Scientist: A tryptophan ends the target chain, right at the edge of the binding site. The target is the menaquinone biosynthesis related protein MenX from Cystobacterineae, possibly just one domain of it, and we start from a 64-residue minibinder.

Target: MVRQMVVMGIVAMGVTAWAAESSPPPSKPQGPSPSRSGHLPINGLKLYYEVYGELGKSKTAPLLLIPGAFLSTDSMKPWVAAFAAKRSVIVFDQQGHGRTADTSRKMSYEQFGDDAAALLRALKVERADVMGYSQGGGVALQLALRHPTLVNSLW

Starting binder: MEFSIMGFVDYVLERYVSARLKKESVTDRAIRWRAVMVDADGRREFYIVILKRSGRIRMTPAPQ

Modelled complex:
């Protein structure tokens, strides 16, 4: 029984990592930095967004990433890193998530779809490929249903 | 098969690791998509997905 307590990692957690942790960990690929970020007035929100790459410079439509429930642009960084090397990527915080402050407006998948459409229009994007992560897939389908000309494909 | 939008999302998430839908047509009543869905083993399955204006979704196997 004593050997099991030692193996459960008090030694592994406490000794070597503690002394070495005074400096930041070495950089690993954390993904690219956004080329644009900030807030836009979207349907009564101050909606936070990030753009990776340059809009309008490529023949490939930009990729709009829609976070899942309880996620934000920070949570989407690994997916941004995967796609931004090859295409422009747009990601944003839904109402009441991350850097987009909540309002008294009722939340719904329909409204979130309209917010995504308004963001694309504010960025002068005429067509996007849209990827919805998890519950963000419902938002993507509402965007495609309510604003079909803006959606080239769904991922 | 027929779904609500969120029922469709849940169905796909339970069975596949990815889905790609390419728009084939838009009418006053529906948007028709051709879908490729990939399971955890990398096997691809092909469907026609009809997103109706009501928000209901019909999915049927795609012809070759």
């Amino acid at each position: 029984m004593v050997r099991q307590m030692v193996v459960m990692g008090i030694v592994a957690m406490g000794v070597t990592a503690w002394a070495a942790e005074s400096s930041p960990p070495p950089s690993k690929p954390q993904g690219p930095s956004p080329s644009r970020s900030g807030h836009l007035p979207i349907n009564g929100l101050k909606l936070y967004y990030e753009v990776y790459g340059e809009l309008g410079k490529s023949k490939t439509a930009p990729l709009l990433l829609i976070p899942g429930a309880f996620l934000s642009t920070d949570s989407m960084k690994p997916w941004v890193a995967a796609f931004a090397a090859k295409r422009s990527v747009i990601v944003f915080d839904q109402q009441g998530h991350g850097r987009t402050a909540d309002t008294s407006r009722k939340m719904s998948y329909e409204q979130f779809g309209d917010d995504a459409a308004a963001l694309l229009r504010a960025l002068k994007v005429e067509r996007a490929d849209v990827m919805g992560y998890s519950q963000g897939g419902g938002v993507a389908l509402q965007l495609a249903l309510r604003h079909p000309t803006l959606v080239n494909s769904l991922w | 098969m027929e779904f609500s939008i969120m029922g469709f999302v849940d169905y796909v998430l339970e069975r596949y690791v990815s889905a790609r839908l390419k728009k084939e047509s838009v009418t006053d009543r529906a948007i028709r998509w051709r879908a490729v869905m990939v399971d955890a083993d990398g096997r691809r399955e092909f469907y026609i997905v009809i997103l109706k204006r009501s928000g209901r979704i019909r999915m049927t196997p795609a012809p070759q």

How do they meet?

Colleague: Every structure and effect here comes from a computational prediction, not a measurement. That tryptophan, the target's W155, lies against binder R20 on strand 2. Binder L21 pairs backbones with target L154, while I5 and F8 on the binder's first helix cover target L141. Each design is compared with the best so far, the template.

Scientist: Is predicted binding lower or higher after K52F?

Colleague: Neither; essentially the same, so the template stays. On binder strand 4, lysine and phenylalanine both only graze target L145, so the ring seems to find little to cover. Binder V17 gains contact with target V6, while binder R53 loses its hydrogen bond to the L145 backbone.

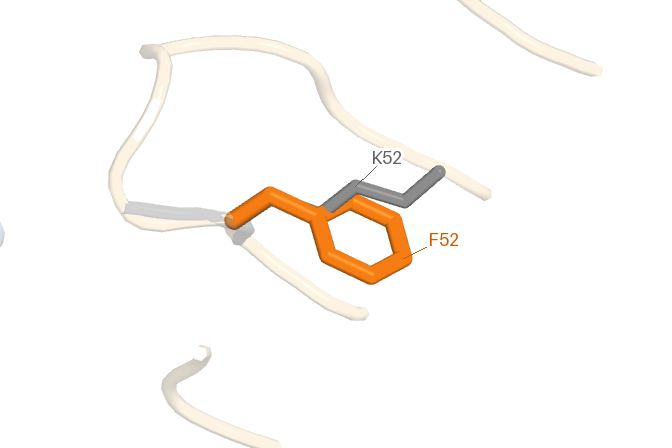
K52F, with the old binder laid onto the new pose, the old side chain gray and the new orange; target residues, blue in close-ups, are too distant to appear. The close-ups each come from a single predicted structure, whose polar contacts are dashed; the description keeps to bonds found in a majority of the models.

Scientist: Quick check on L13M, R20H and M37L together: gain, loss, or wash?

Colleague: A predicted gain, and this becomes the template. On helix 1, M13 keeps leucine's contact with target S134 and adds Y133. H20 stays against target W155 and adds S153. Position 37, on strand 3, has no lasting contact either way. Broader packing may help, but no single replacement can take the credit.

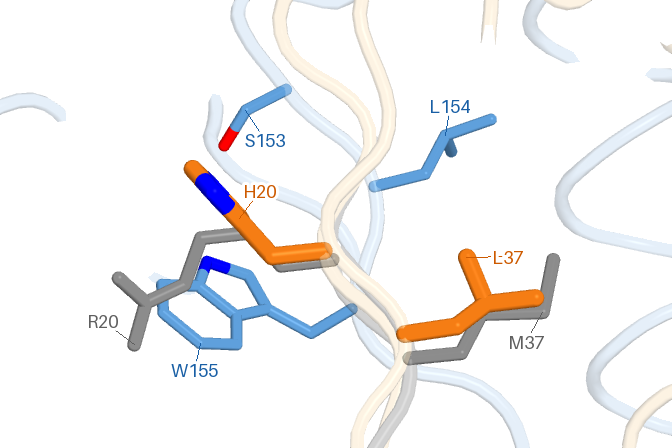
R20H and M37L, with target S153, L154 and W155.

Scientist: Were the binder to carry L21Q, how would it fare?

Colleague: Likely far worse than the template. L21 rests against target L154 and hydrogen bonds to it through the backbone. With glutamine, the binder cannot be placed reliably. Glutamine could make the same backbone bond, so I suspect its polar side chain suits this greasy spot poorly.

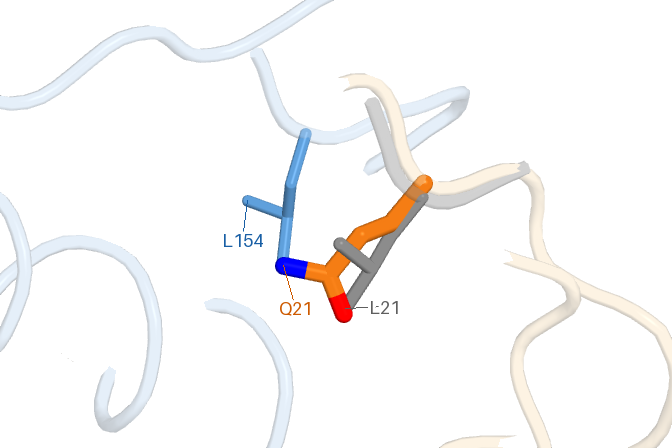
L21Q, with target L154.

Scientist: Weaker or stronger: the binder with K22R?

Colleague: Neither, as modelled, and K22 stays. This strand 2 lysine just brushes target S153, and arginine holds no steady contact. Binder I31 also slips off target P148, at no evident cost.

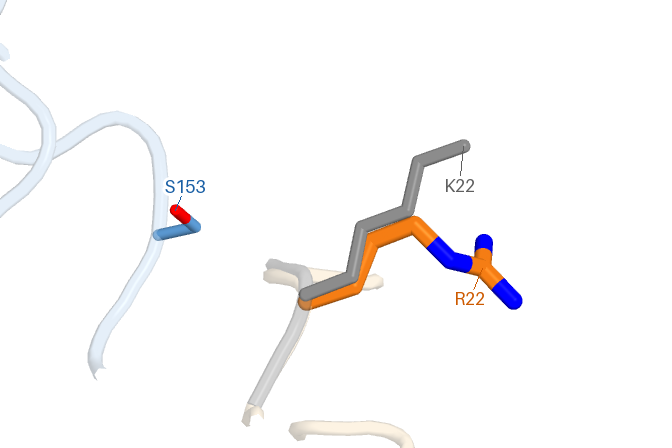
K22R, with target S153.

Scientist: True or false: with M6R, S18F, E24M and V38T, the binder is predicted to bind less well.

Colleague: False; it is predicted to bind better, and all four carry forward. On helix 1, M6 lies against target Y109 and Q135, whereas R6 forms a salt bridge with E110. The other three, on strands 2 and 3, make no stable contact. The binder shifts: I5 trades target L141 and Q142 for L145 and R146, F8 reaches L145, and M13 leaves S134. The charge pair is a plausible cause, though it isn't isolated.

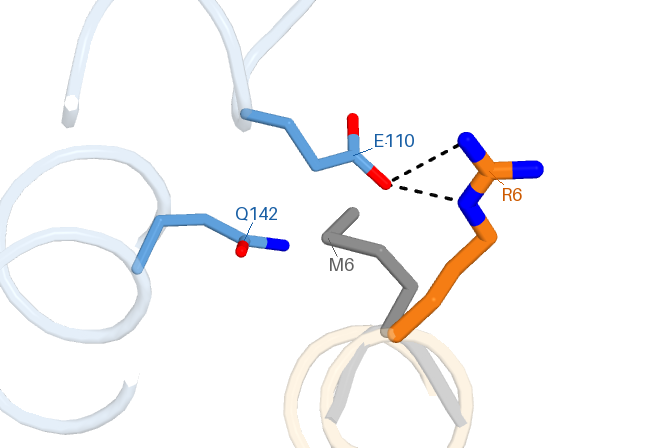
M6R, with target E110 and Q142 and the old binder laid onto the new pose.

Scientist: Does I57V make binding lower or higher?

Colleague: Neither, by prediction, so the template keeps I57. On strand 5, it reaches target L145, and the shorter valine doesn't. That contact appears dispensable.

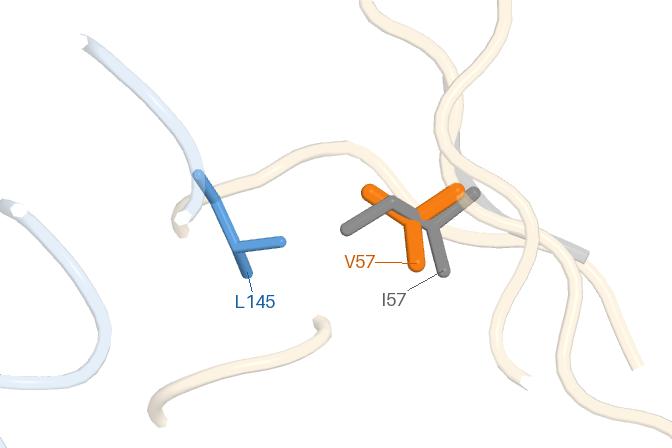
I57V, with target L145.

Scientist: V12T: gain, loss, or wash?

Colleague: A predicted loss. V12, on helix 1, sits against target L141. Threonine is similar in size but swaps a methyl for a hydroxyl, which probably suits a leucine neighbour less, and the contact disappears. The binder also shifts, returning I5 from target L145 and R146 to L141 and Q142, adding Y109, and breaking the salt bridge to E110.

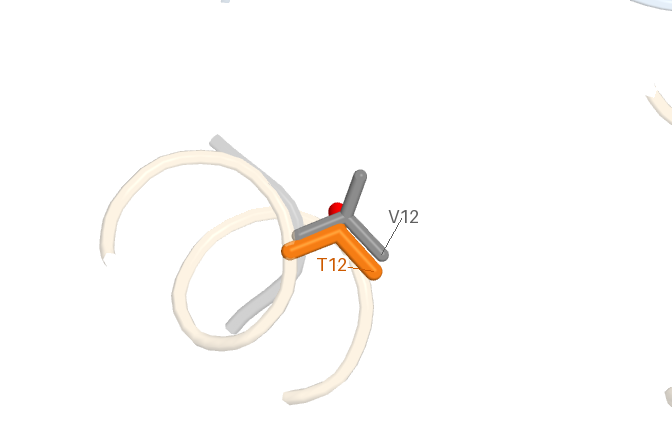
V12T, with the old binder laid onto the new pose and no target residue near enough to draw.

Scientist: How would a design carrying I31V fare?

Colleague: Likely better, and it becomes the template. Both side chains, on strand 3, lean on target P148. Valine is one carbon smaller, but the unchanged contact doesn't explain the gain.

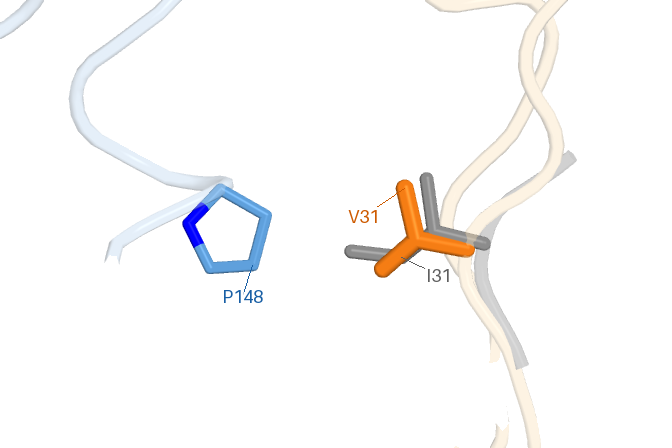
I31V, with target P148.

Scientist: Weaker or stronger with V12W, A19I, L21R and K23T?

Colleague: Far weaker in the prediction, with no dependable placement. In the template, binder V12 and L21 both touch target L141, A19 skims L154 and W155, and K23 hydrogen bonds to the backbones of P148, V151 and N152. Extra bulk, a charge among leucines or the loss of lysine's reach could each be responsible.

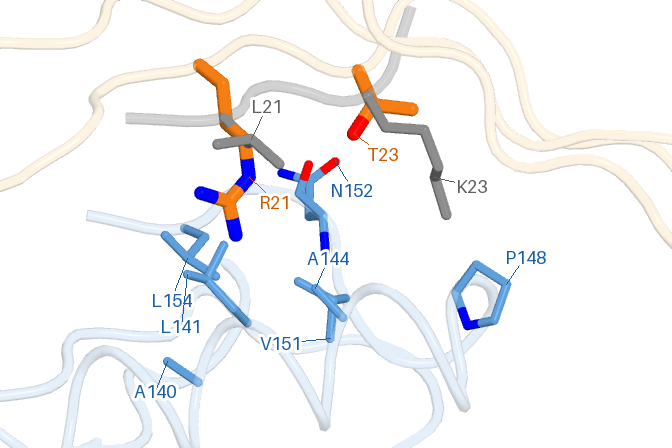
L21R and K23T laid onto the earlier pose, with target residues including L141, P148, V151, N152 and L154.

Scientist: True or false: with H20R, the binder no longer matches the template.

Colleague: True, it is expected to bind less well. Arginine still touches target W155, but binder F18, which contacts that tryptophan in this template, loses it. Histidine's compact ring may let both residues settle there. This lone reversal suggests that H20 contributes to the earlier combined gain.

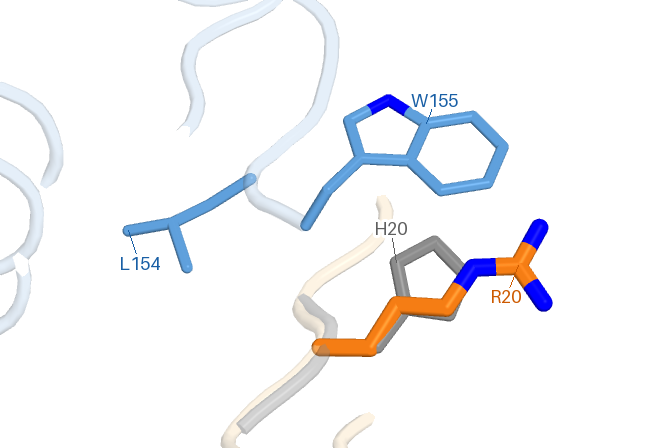
H20R, with target L154 and W155 and the old binder laid onto the new pose.

Scientist: Is binding lower or higher after A19V?

Colleague: Higher, as computed, giving a new template. On strand 2, alanine lightly touches target L154 and W155, and valine also grazes L141. Binder L21 moves its packing from L141 to L154. Valine favors strands, so it may steady this one while filling a little space.

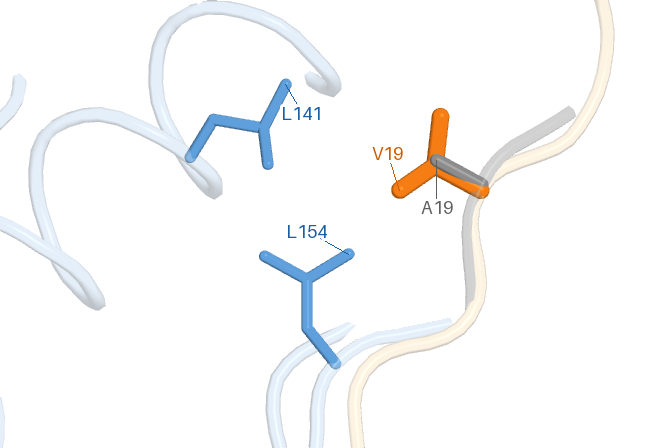
A19V, with target L141 and L154.

Scientist: Quick check on I57W: gain, loss, or wash?

Colleague: A large predicted loss. Tryptophan gives up the contact with target L145, but so does valine, harmlessly. More likely its bulk disturbs the neighbours: binder L51 comes off target L145 and P148. New contacts from binder K23 to P148 and W33 to L145 don't compensate.

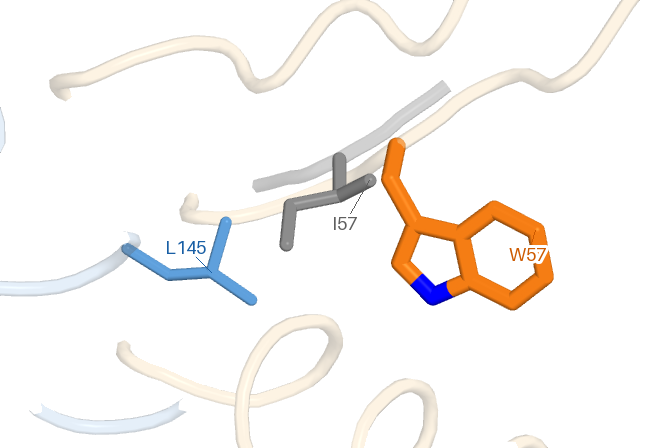
I57W, with target L145.

Scientist: Were the present template to carry V12T, how would it fare?

Colleague: Likely far worse. Valine's packing against target L141 fades to a glancing touch. Threonine loses ground in both backgrounds, which suggests that this position needs a nonpolar surface.

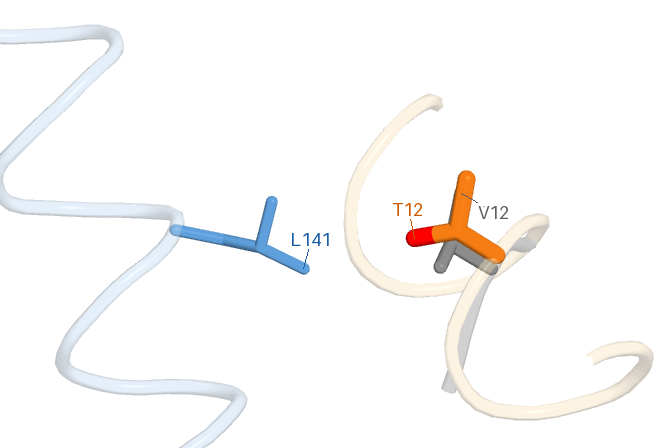
V12T, with target L141.

Scientist: Weaker or stronger: the design with R6L, M13I and W33M?

Colleague: Much weaker, as modelled. L6 touches target Y109 but cannot form the salt bridge with E110. M13 by now lies across target G137, G138 and L141, where the glycines leave room for a flexible chain, and branched isoleucine loses those contacts. On strand 3, W33 covers target A144, P148 and V151, while methionine meets L154 instead. The binder shifts too, pulling I5 and F8 off target L145. The three effects can't be separated.

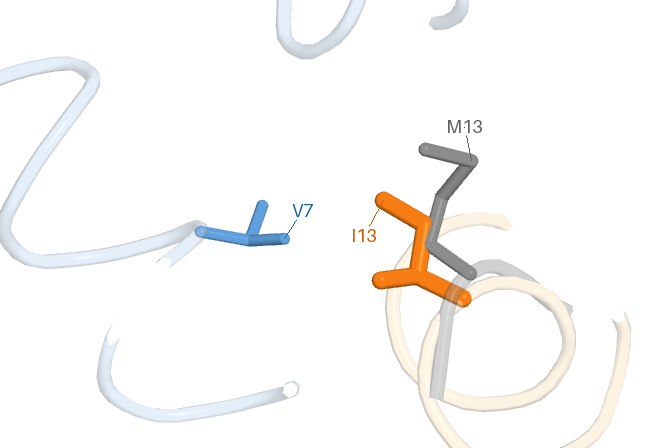
M13I, with target V7 and the old binder laid onto the new pose.

Scientist: True or false: with L51G, the binder falls short of the template.

Colleague: True, predicted binding is weaker. L51, on strand 4, spans target L145 and P148, and glycine has no side chain to do so. Binder I50 picks up L145, apparently not enough. Glycine might also loosen the strand.

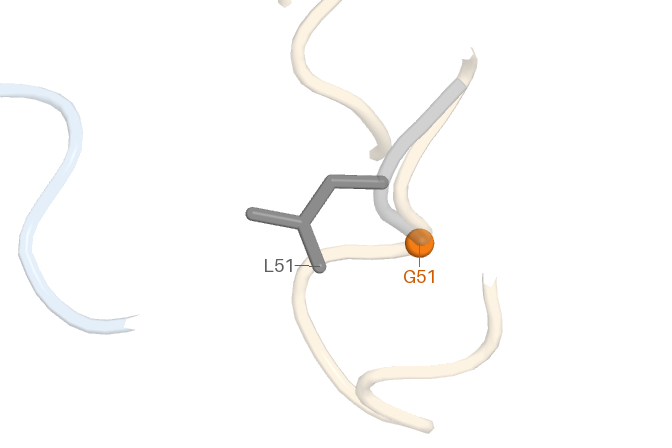
L51G, with the old binder laid onto the new pose and no target residue within drawing range.

Scientist: Lower or higher after R6M, H20R and V31I?

Colleague: Predicted binding is far lower. All three restore starting residues. M6 touches target E110 without pairing charges, R20 leaves W155 and only skims L154, and I31 stays on P148. Binder M13 also loses target L141, and K23 its backbone bond to N152. Positions 20 and 31 each matter alone, so this doesn't establish what the salt bridge is worth.

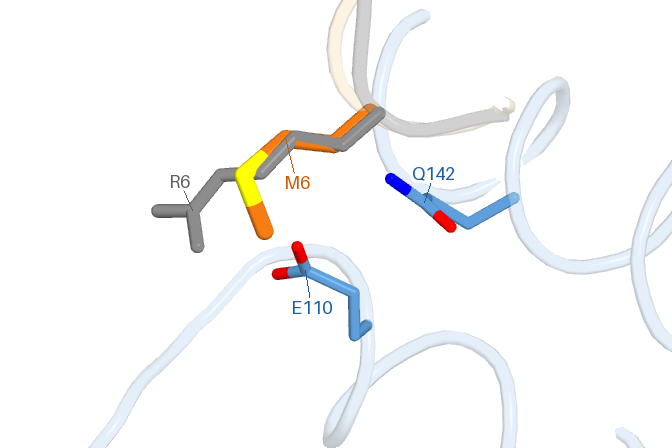
R6M, with target E110 and Q142.

Scientist: K22R on this template: gain, loss, or wash?

Colleague: A predicted wash, so lysine stays. Either residue merely brushes target N152 and S153, though binder V19 now settles against L154. Exchanging positive side chains at such a marginal contact seems to matter little.

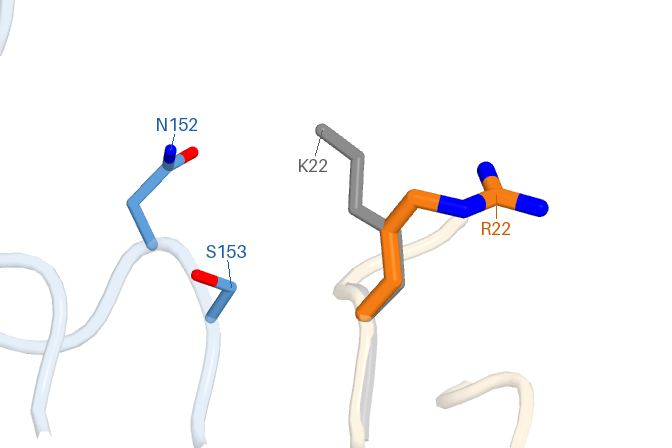
K22R, with target N152 and S153.

Scientist: How would the binder fare with F8Y, M13A, V19F and V31K?

Colleague: Likely far worse, and its placement becomes uncertain. In the template, F8 meets target L145, M13 covers G137, G138 and L141, V19 sits lightly by L154, and V31 rests on P148. The replacements respectively add a hydroxyl, remove reach, add bulk and introduce charge. Any might upset this largely nonpolar fit.

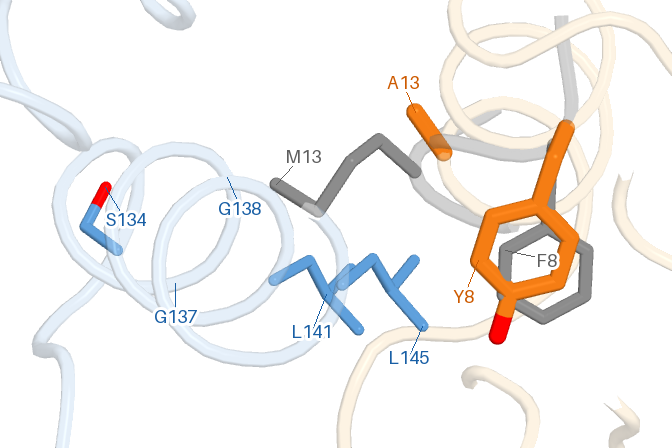
M13A and F8Y laid onto the earlier pose, with target S134, G137, G138, L141 and L145.

Scientist: Which design is best overall?

Colleague: The template that gains A19V. It carries M6R, L13M, S18F, A19V, R20H, E24M, I31V, M37L and V38T, and is predicted to bind far better than the start, with a confidently modelled interface.

Final binder: MEFSIRGFVDYVMERYVFVHLKKMSVTDRAVRWRAVLTDADGRREFYIVILKRSGRIRMTPAPQ

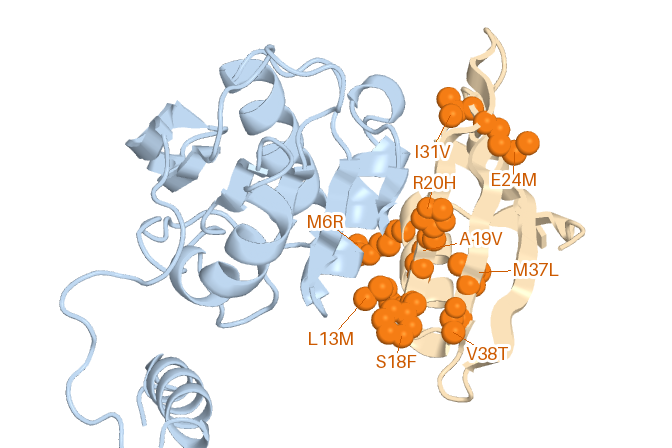
The final complex, with the target pale blue, the binder pale orange and side chains that differ from the start as orange spheres.

Scientist: So what does this target want from a binder?

Colleague: The predictions favor nonpolar cover over target L141, L145 and P148. The binder's helix supplies I5, F8, V9, V12 and M13, and its sheet supplies V31, W33 and L51. Single replacements support valine at 12 and 31 and leucine at 51.

Along strand 2, they favor valine at 19, histidine at 20 against target W155, and leucine at 21 against L154, with binder L21 and K23 hydrogen bonding to the target backbone. Arginine at 6, opposite target E110, belongs to the better designs, though its own share is uncertain.

The replacements tried at binder positions 22 and 52 change little, as does valine at 57. The predictions argue against polar side chains at 12 or 21, arginine at 20, glycine at 51 and tryptophan's bulk at 57.